Engineering a nanobody against a putative nickel-responsive regulator

The starting design was a 118-residue nanobody that had no reliably predicted position on its target, a putative nickel-responsive regulator from Methanosarcinales. All structures and outcomes described here were computed, not measured.

Target sequence: MTNELARIGITLPNDLLAHFDEAIINNGHASRSDAIRDALRRYIQYHEWMNDVKGERIGIFEIVYNPVKKGLPAIIEKIIFESNEILLSSMRVHITSDYYMRILVLRGDGEHLVKLAEQLTAQKGVIHVKINTVNFCE

Starting nanobody: EVQLVESGGGLVQPGGSLTLSCAASGFTVSDYDMAWYRQAPGKKRELVAAIIDEGIIPYMDSVKGRFTISRDNAKNSVYLQMNSLRAEDTAVYYCARGPPGSLKFDSWGQGTLVTVSS

Backbone model:
């Protein structure tokens, strides 16, 4: 197939679009279409990277959750303990009374890292899970 | 010298109760993450319950609602109250200590045997 362009229509909240237009100007994009293509490429790259999990990796996890959700802090710690064999280091940060953060450094098979990330993301009350992986060996 | 001494194990019938004790010396229990682990014959050591920094208390699913971990700072001790015991709870139970927030336990007791059989 060729490099033909497709047209799509989207609807956005007005304030999101206004902030996006400001970011376009500040980042020197030539158009909304240019900025949207860049954003879509980053989204695709992230999810393709998460699905390509061959080999041992270093994973750095940032988990933000609301500790007021009853039982959630203990559930988060239990899930992390279940992967203790691959855990190198961890840190707990109480950002506010409404936001706790866990930072984890893990070394393990990429499939295990993705499975852990999915399990944490699935917990009701988890606000954010960010994962960066490094293939330090090759 | 850091020491953890477990006691309170023994033989008990299914449905029964036991209280395990962990007497700590050489450190203050409130300054560390404290946990109970268990190891059944032929199996890996597994977490039972922990008191994590800031009072977060995770339990493994099979013991939640039946077991309660607690801490007595005045006696520098950690306890595991075990109720509604089942044959599958038969194991050597270990008390462990680790730096707060690290989830790495660096000191362990010798263990106390709990046997649940009719």
């Amino acid at each position: 197939m060729t490099n033909e362009l497709a047209r799509i229509g989207i609807t956005l909240p007005n304030d999101l679009l206004a902030h996006f237009d400001e970011a376009i100007i500040n980042n020197g994009h030539a158009s909304r279409s240019d900025a949207i293509r860049d954003a879509l490429r980053r989204y695709i790259q992230y999810h393709e990277w998460m699905n390509d999990v061959k080999g041992e990796r270093i994973g750095i996890f940032e988990i933000v959750y609301n500790p007021v959700k009853k039982g959630l802090p203990a559930i988060i710690e239990k899930i992390i303990f279940e992967s203790n064999e691959i855990l190198l280091s961890s840190m707990r940060v109480h950002i506010t009374s409404d936001y706790y953060m866990r930072i984890l450094v893990l070394r393990g098979d990429g499939e295990h890292l993705v499975k852990l990330a999915e399990q944490l993301t699935a917990q009701k009350g988890v606000i954010h899970v960010k994962i960066n992986t490094v293939n330090f060996c090759e | 010298e850091v020491q953890l001494v477990e006691s309170g194990g023994g033989l008990v019938q299914p449905g029964g109760s036991l209280t395990l004790s962990c007497a700590a010396s050489g450190f203050t229990v409130s300054d560390y993450d404290m946990a109970w682990y268990r190891q059944a014959p032929g199996k890996k050591r597994e977490l039972v319950a922990a008191i994590i920094d800031e009072g977060i208390i995770p339990y493994m699913d099979s013991v939640k609602g039946r077991f309660t971990i607690s801490r007595d700072n005045a006696k520098n001790s950690v306890y595991l109250q075990m109720n509604s015991l089942r044959a599958e709870d038969t194991a050597v139970y270990y008390c462990a200590r680790g730096p707060p927030g690290s989830l790495k336990f660096d000191s362990w007791g010798q263990g106390t045997l709990v046997t649940v059989s009719s």

Residues are numbered sequentially along each chain, not by an antibody scheme. Each mutant was made from the best nanobody so far, called the working design, and compared with it.

The Tyr59→Trp, Ser102→Asn mutant was predicted to bind less avidly than the starting design. The changes lay in the binding loops CDR2 and CDR3, respectively. Neither nanobody could be placed reliably, so no contacts explained the difference.

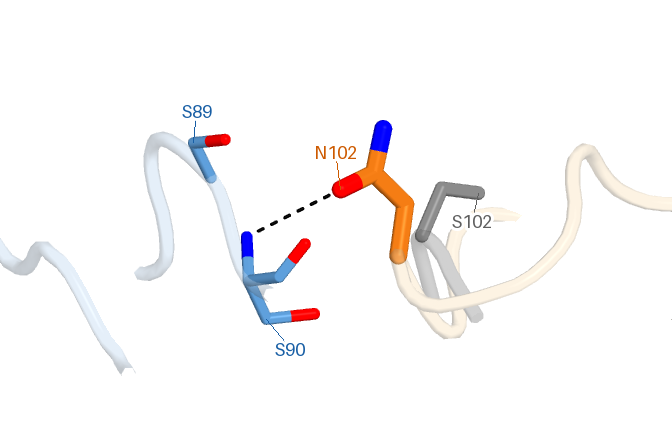
Ser102→Asn, with the old side chain in gray, the new one in orange, and target Ser89 and Ser90 in blue. Each close-up shows one of several predicted models, with close polar atoms joined by dashes; a bond that most other predictions lack is treated as absent in the text.

With Asp33→Tyr and Pro58→Leu, predicted affinity went up, and this mutant became the working design. A defined interface appeared. Tyr33, in CDR1, hydrogen-bonded to Arg92 on a target strand, while Leu58, in CDR2, rested against Glu77, Lys78 and Phe81 on a target helix. Pairing a polar anchor with a hydrophobic contact may have fixed the orientation, although the contributions could not be separated.

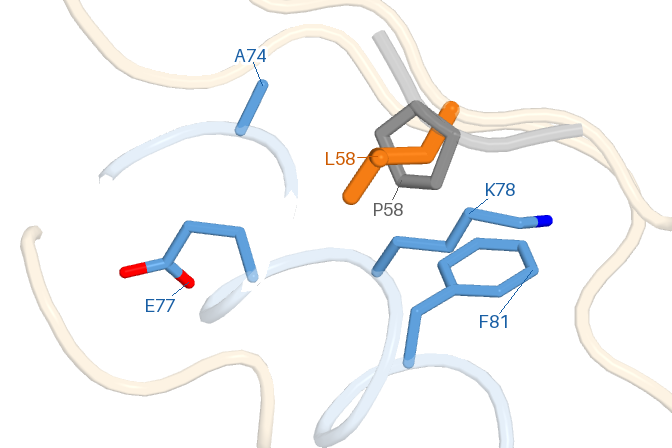
Pro58→Leu beside target Ala74, Glu77, Lys78 and Phe81, with the old binder superimposed on the new pose.

Ile52→Lys with Leu103→Thr was computed to be strongly unfavorable. Ile52 had contacted target Glu77. Leu103 had lain against target Glu77, Ile80 and Phe81, with a backbone hydrogen bond to Asn84. The mutant had no dependable placement, perhaps in part because the small, polar threonine covered that largely hydrophobic patch poorly.

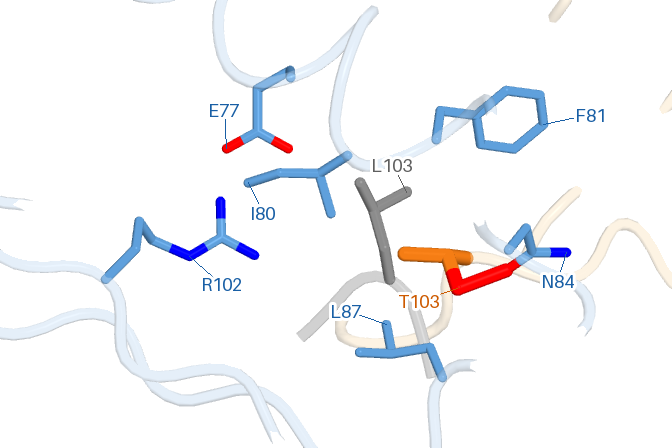
Leu103→Thr with target Glu77, Ile80, Phe81 and Asn84.

Carrying Gly101→Tyr and Lys104→Ile, the next mutant was a far weaker predicted binder, with an uncertain position. Gly101 had made a backbone hydrogen bond to target Arg102. Lys104 had leaned on target Leu87 and Leu88 and hydrogen-bonded to the Leu87 backbone. Glycine lets a loop approach closely and bend sharply, so a bulky tyrosine was a plausible culprit.

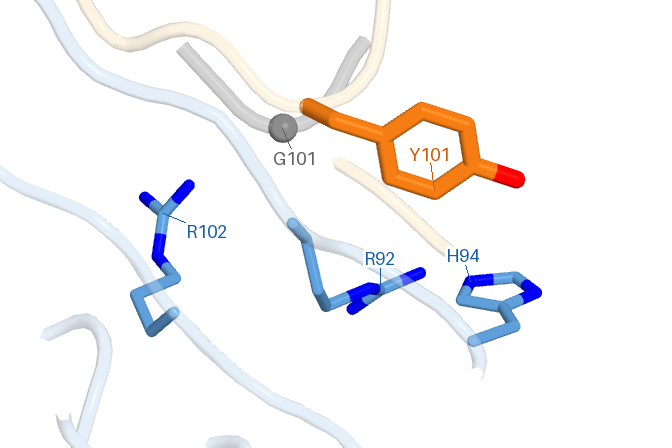
Gly101→Tyr with target Arg92, His94 and Arg102.

Introducing Asp53→Glu and Tyr59→Thr left the working design the better predicted binder by a wide margin. Asp53 had formed a salt bridge with target Arg92, whereas Tyr59 had only grazed target Lys78 and Phe81. No clear interface remained. Glutamate preserves the charge, so side-chain length may have mattered, though an effect of Thr59 could not be excluded.

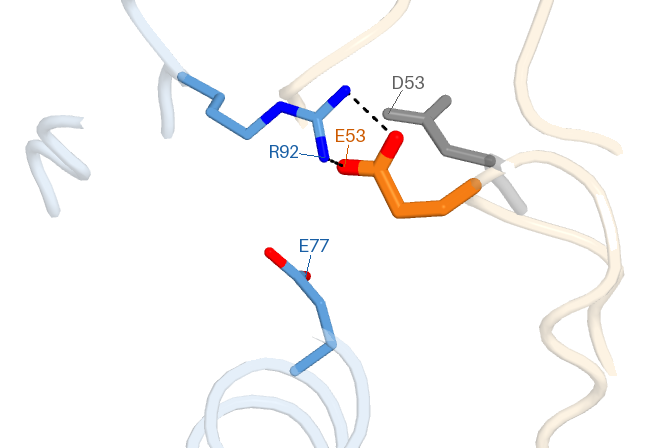
Asp53→Glu with target Glu77 and Arg92.

Modelled binding after Asp53→Gln and Leu103→Thr was much weaker, and the complex was poorly defined. Glutamine lacks the charge that had paired with target Arg92, and threonine offers less nonpolar surface than leucine had presented to target Ile80 and Phe81. Either loss could have been responsible.

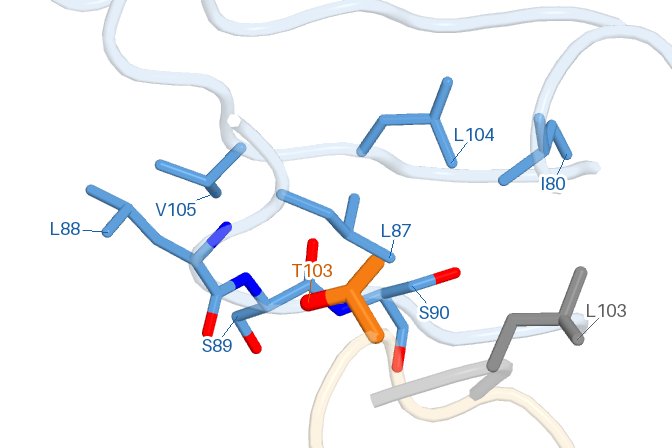
Leu103→Thr near target Ile80, Leu87, Leu88, Ser89 and Ser90, with the mutant superimposed on the earlier design's pose.

The Asp53→Asn, Leu103→Asp mutant was expected to bind far less avidly than the working design, and it found no settled position. Asparagine is about the size of aspartate but cannot form a salt bridge with target Arg92. Asp103, meanwhile, put a charge where leucine had met target Ile80 and Phe81, and burying it would probably have been costly.

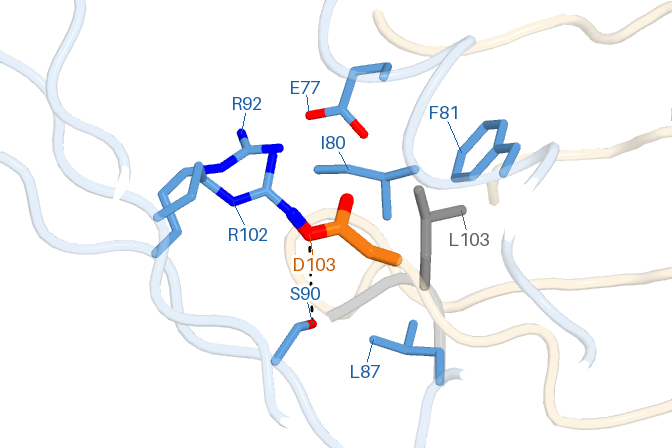
Leu103→Asp with target Glu77, Ile80, Phe81 and Leu87.

Leu103→Phe and Lys104→Val raised the predicted affinity, and both were carried forward. Phe103 kept leucine's contacts with target Ile80 and Phe81, though not those with Glu77 and Asn84. Val104 gave up lysine's hydrogen bond and sat against target Leu87 and Ser89. A salt bridge between binder Asp61 and target Lys78 also disappeared. Improvement despite these polar losses suggested that the hydrophobic fit of CDR3 mattered more.

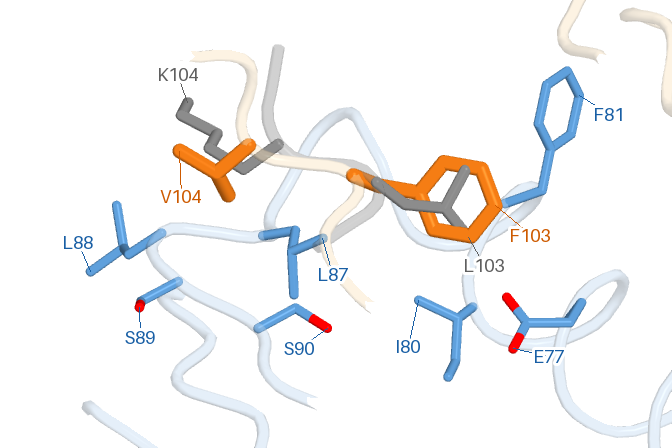
Leu103→Phe and Lys104→Val with target Ile80, Phe81, Leu87, Leu88 and Ser89.

Ile52→Lys with Leu58→Phe was predicted to be highly unfavorable. Ile52 had touched target Glu77, and Leu58 had spanned target Glu77, Lys78 and Phe81, but the mutant could not be positioned reliably. Although lysine might seem a natural partner for glutamate, both mutants containing Lys52 fared badly. Its length or charge may have been unsuitable, and here the phenylalanine may also have crowded the helix.

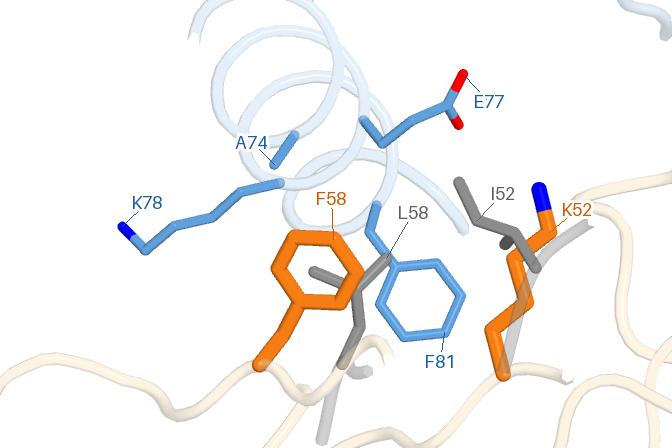
Leu58→Phe and Ile52→Lys with target Ala74, Glu77, Lys78 and Phe81.

The mutant bearing Tyr33→Asn and Gly101→Asp was a much weaker computed binder, without a clear binding mode. Tyr33 had hydrogen-bonded to target Glu77 and Arg92, and Gly101 had made backbone hydrogen bonds to target Ser90 and Arg102. Asparagine was probably too short to replace tyrosine, and aspartate may have distorted the loop despite the nearby positive charge.

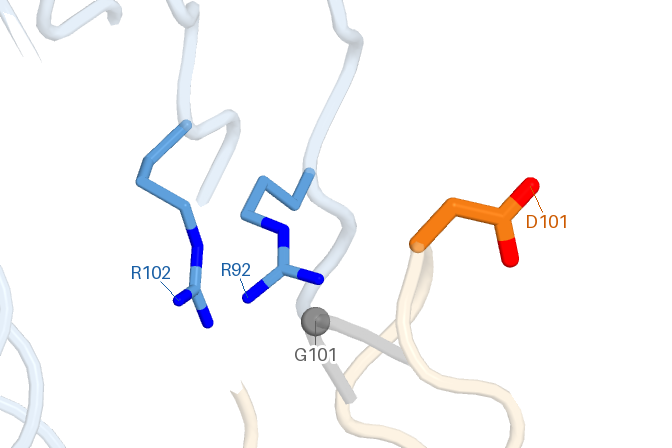
Gly101→Asp near target Arg92 and Arg102, with the mutant superimposed on the earlier design's pose.

Making Tyr33→Phe and Gly101→Ser left the working design far ahead in predicted binding. These changes were chemically modest, yet the placement again became uncertain. Phenylalanine lacks the hydroxyl needed for side-chain hydrogen bonds to target Glu77 and Arg92, and even serine may have been too large where glycine had approached target Ser90 and Arg102.

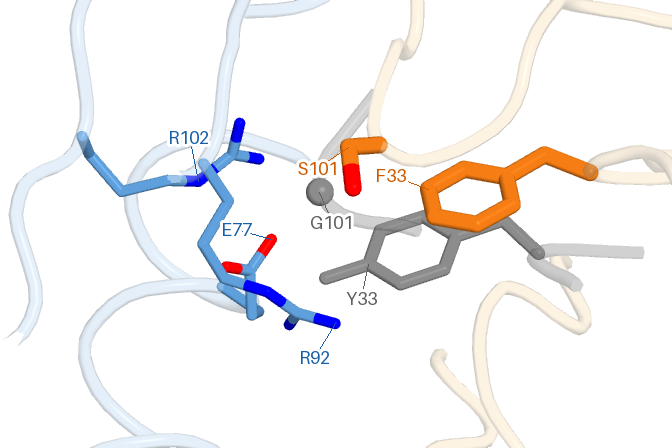
Gly101→Ser and Tyr33→Phe with target Glu77, Arg92 and Arg102.

Predicted binding after Ile52→Thr and Pro100→Ala was much stronger, and both changes entered the working design. The contacts did not explain the gain. Thr52 still met target Glu77, Ala100 only brushed target Arg92 as proline had, and binder Tyr37 lost a hydrogen bond to target Asn84. Possibly a small polar residue suited the charged surroundings, or removing proline relaxed CDR3.

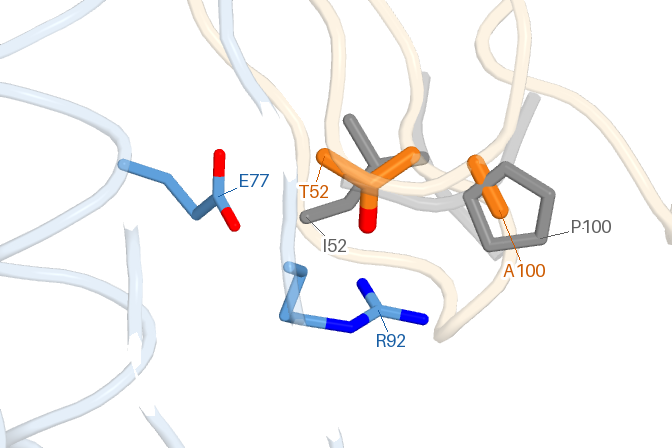
Ile52→Thr and Pro100→Ala with target Glu77 and Arg92.

The Leu58→Tyr, Val104→Trp mutant was expected to bind far less avidly than this working design. Tyr58 retained target Phe81 but exchanged Glu77 and Lys78 for Glu82. Val104 had lain along target Leu87, Leu88 and Ser89, whereas tryptophan scarcely reached Leu88. The larger rings apparently fitted poorly, and new contacts elsewhere, including a salt bridge from binder Glu54 to target Arg92, did not compensate.

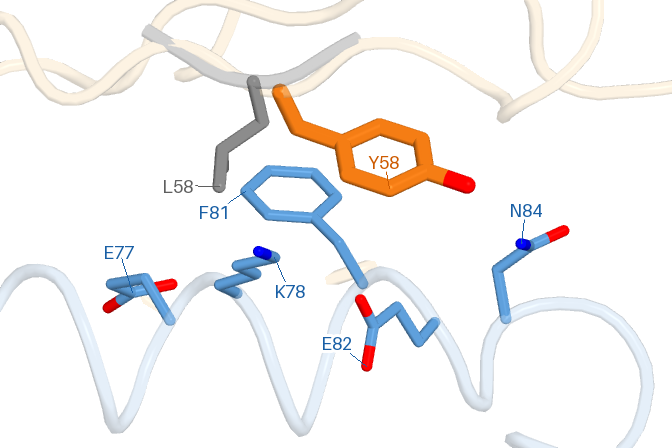
Leu58→Tyr with target Glu77, Lys78, Phe81 and Glu82.

With Ala50→Phe and Val104→Thr, predicted affinity fell sharply. Phe50 contacted target Phe81, as alanine had, but Thr104 kept only a glancing contact with target Leu88. Binder Tyr33 also lost its hydrogen bond to target Arg92. Threonine resembles valine in shape, so its polarity may have been the problem, or the bulk of Phe50 may have shifted the interface.

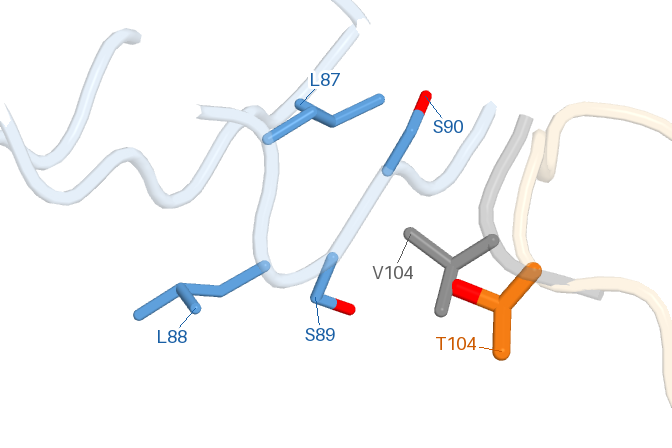
Val104→Thr with target Leu87, Leu88, Ser89 and Ser90.

Asp53→Tyr with Leu58→Val was computed to be markedly unfavorable. Val58 preserved leucine's contacts with target Glu77, Lys78 and Phe81, but Tyr53 hardly touched target Arg92, making the lost salt bridge the likelier cause. New salt bridges from binder Glu54 to target Arg92 and from binder Asp61 to target Lys78 did not make up the difference.

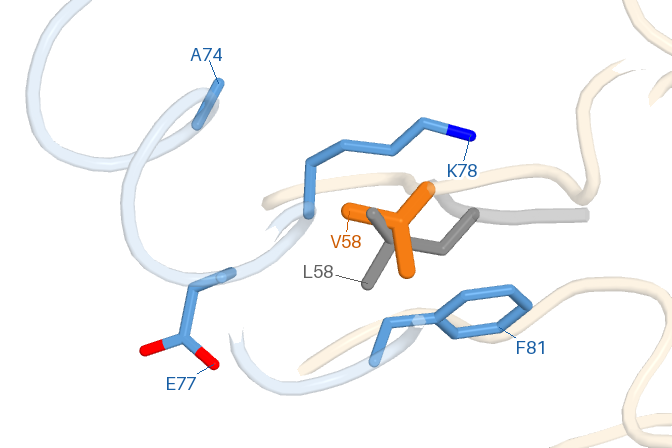
Leu58→Val with target Ala74, Glu77, Lys78 and Phe81.

The best design overall combined Asp33→Tyr, Ile52→Thr, Pro58→Leu, Pro100→Ala, Leu103→Phe and Lys104→Val. It had a confidently modelled interface and was predicted to bind far better than the starting design.

Final nanobody: EVQLVESGGGLVQPGGSLTLSCAASGFTVSDYYMAWYRQAPGKKRELVAAITDEGIILYMDSVKGRFTISRDNAKNSVYLQMNSLRAEDTAVYYCARGPAGSFVFDSWGQGTLVTVSS

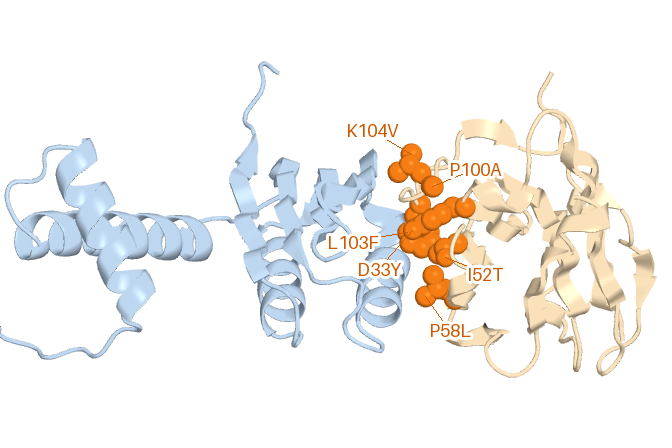
The final complex, with the target in pale blue, the binder in pale orange, and side chains that differ from the start as orange spheres.

The predictions favored a binder that combined hydrophobic packing with well-placed polar groups, although paired changes left each residue's role an inference. Around target Ile80 and Phe81, they favored leucine at binder position 58 and phenylalanine at 103, with alanine retained at 50. Along target Leu87 to Ser89, they favored a compact, nonpolar valine at binder position 104. The preferred polar contacts were binder Tyr33 bridging target Glu77 and Arg92, binder Asp53 pairing with that arginine, and binder Gly101 making backbone hydrogen bonds to target Ser90 and Arg102. Threonine at binder position 52, together with alanine at 100, improved the prediction further. The binder changes to avoid, on this evidence, were replacements for Tyr33, Asp53 or Gly101, lysine at 52, aromatic rings at 50 or 58, small polar or acidic residues at 103, and tryptophan or threonine at 104.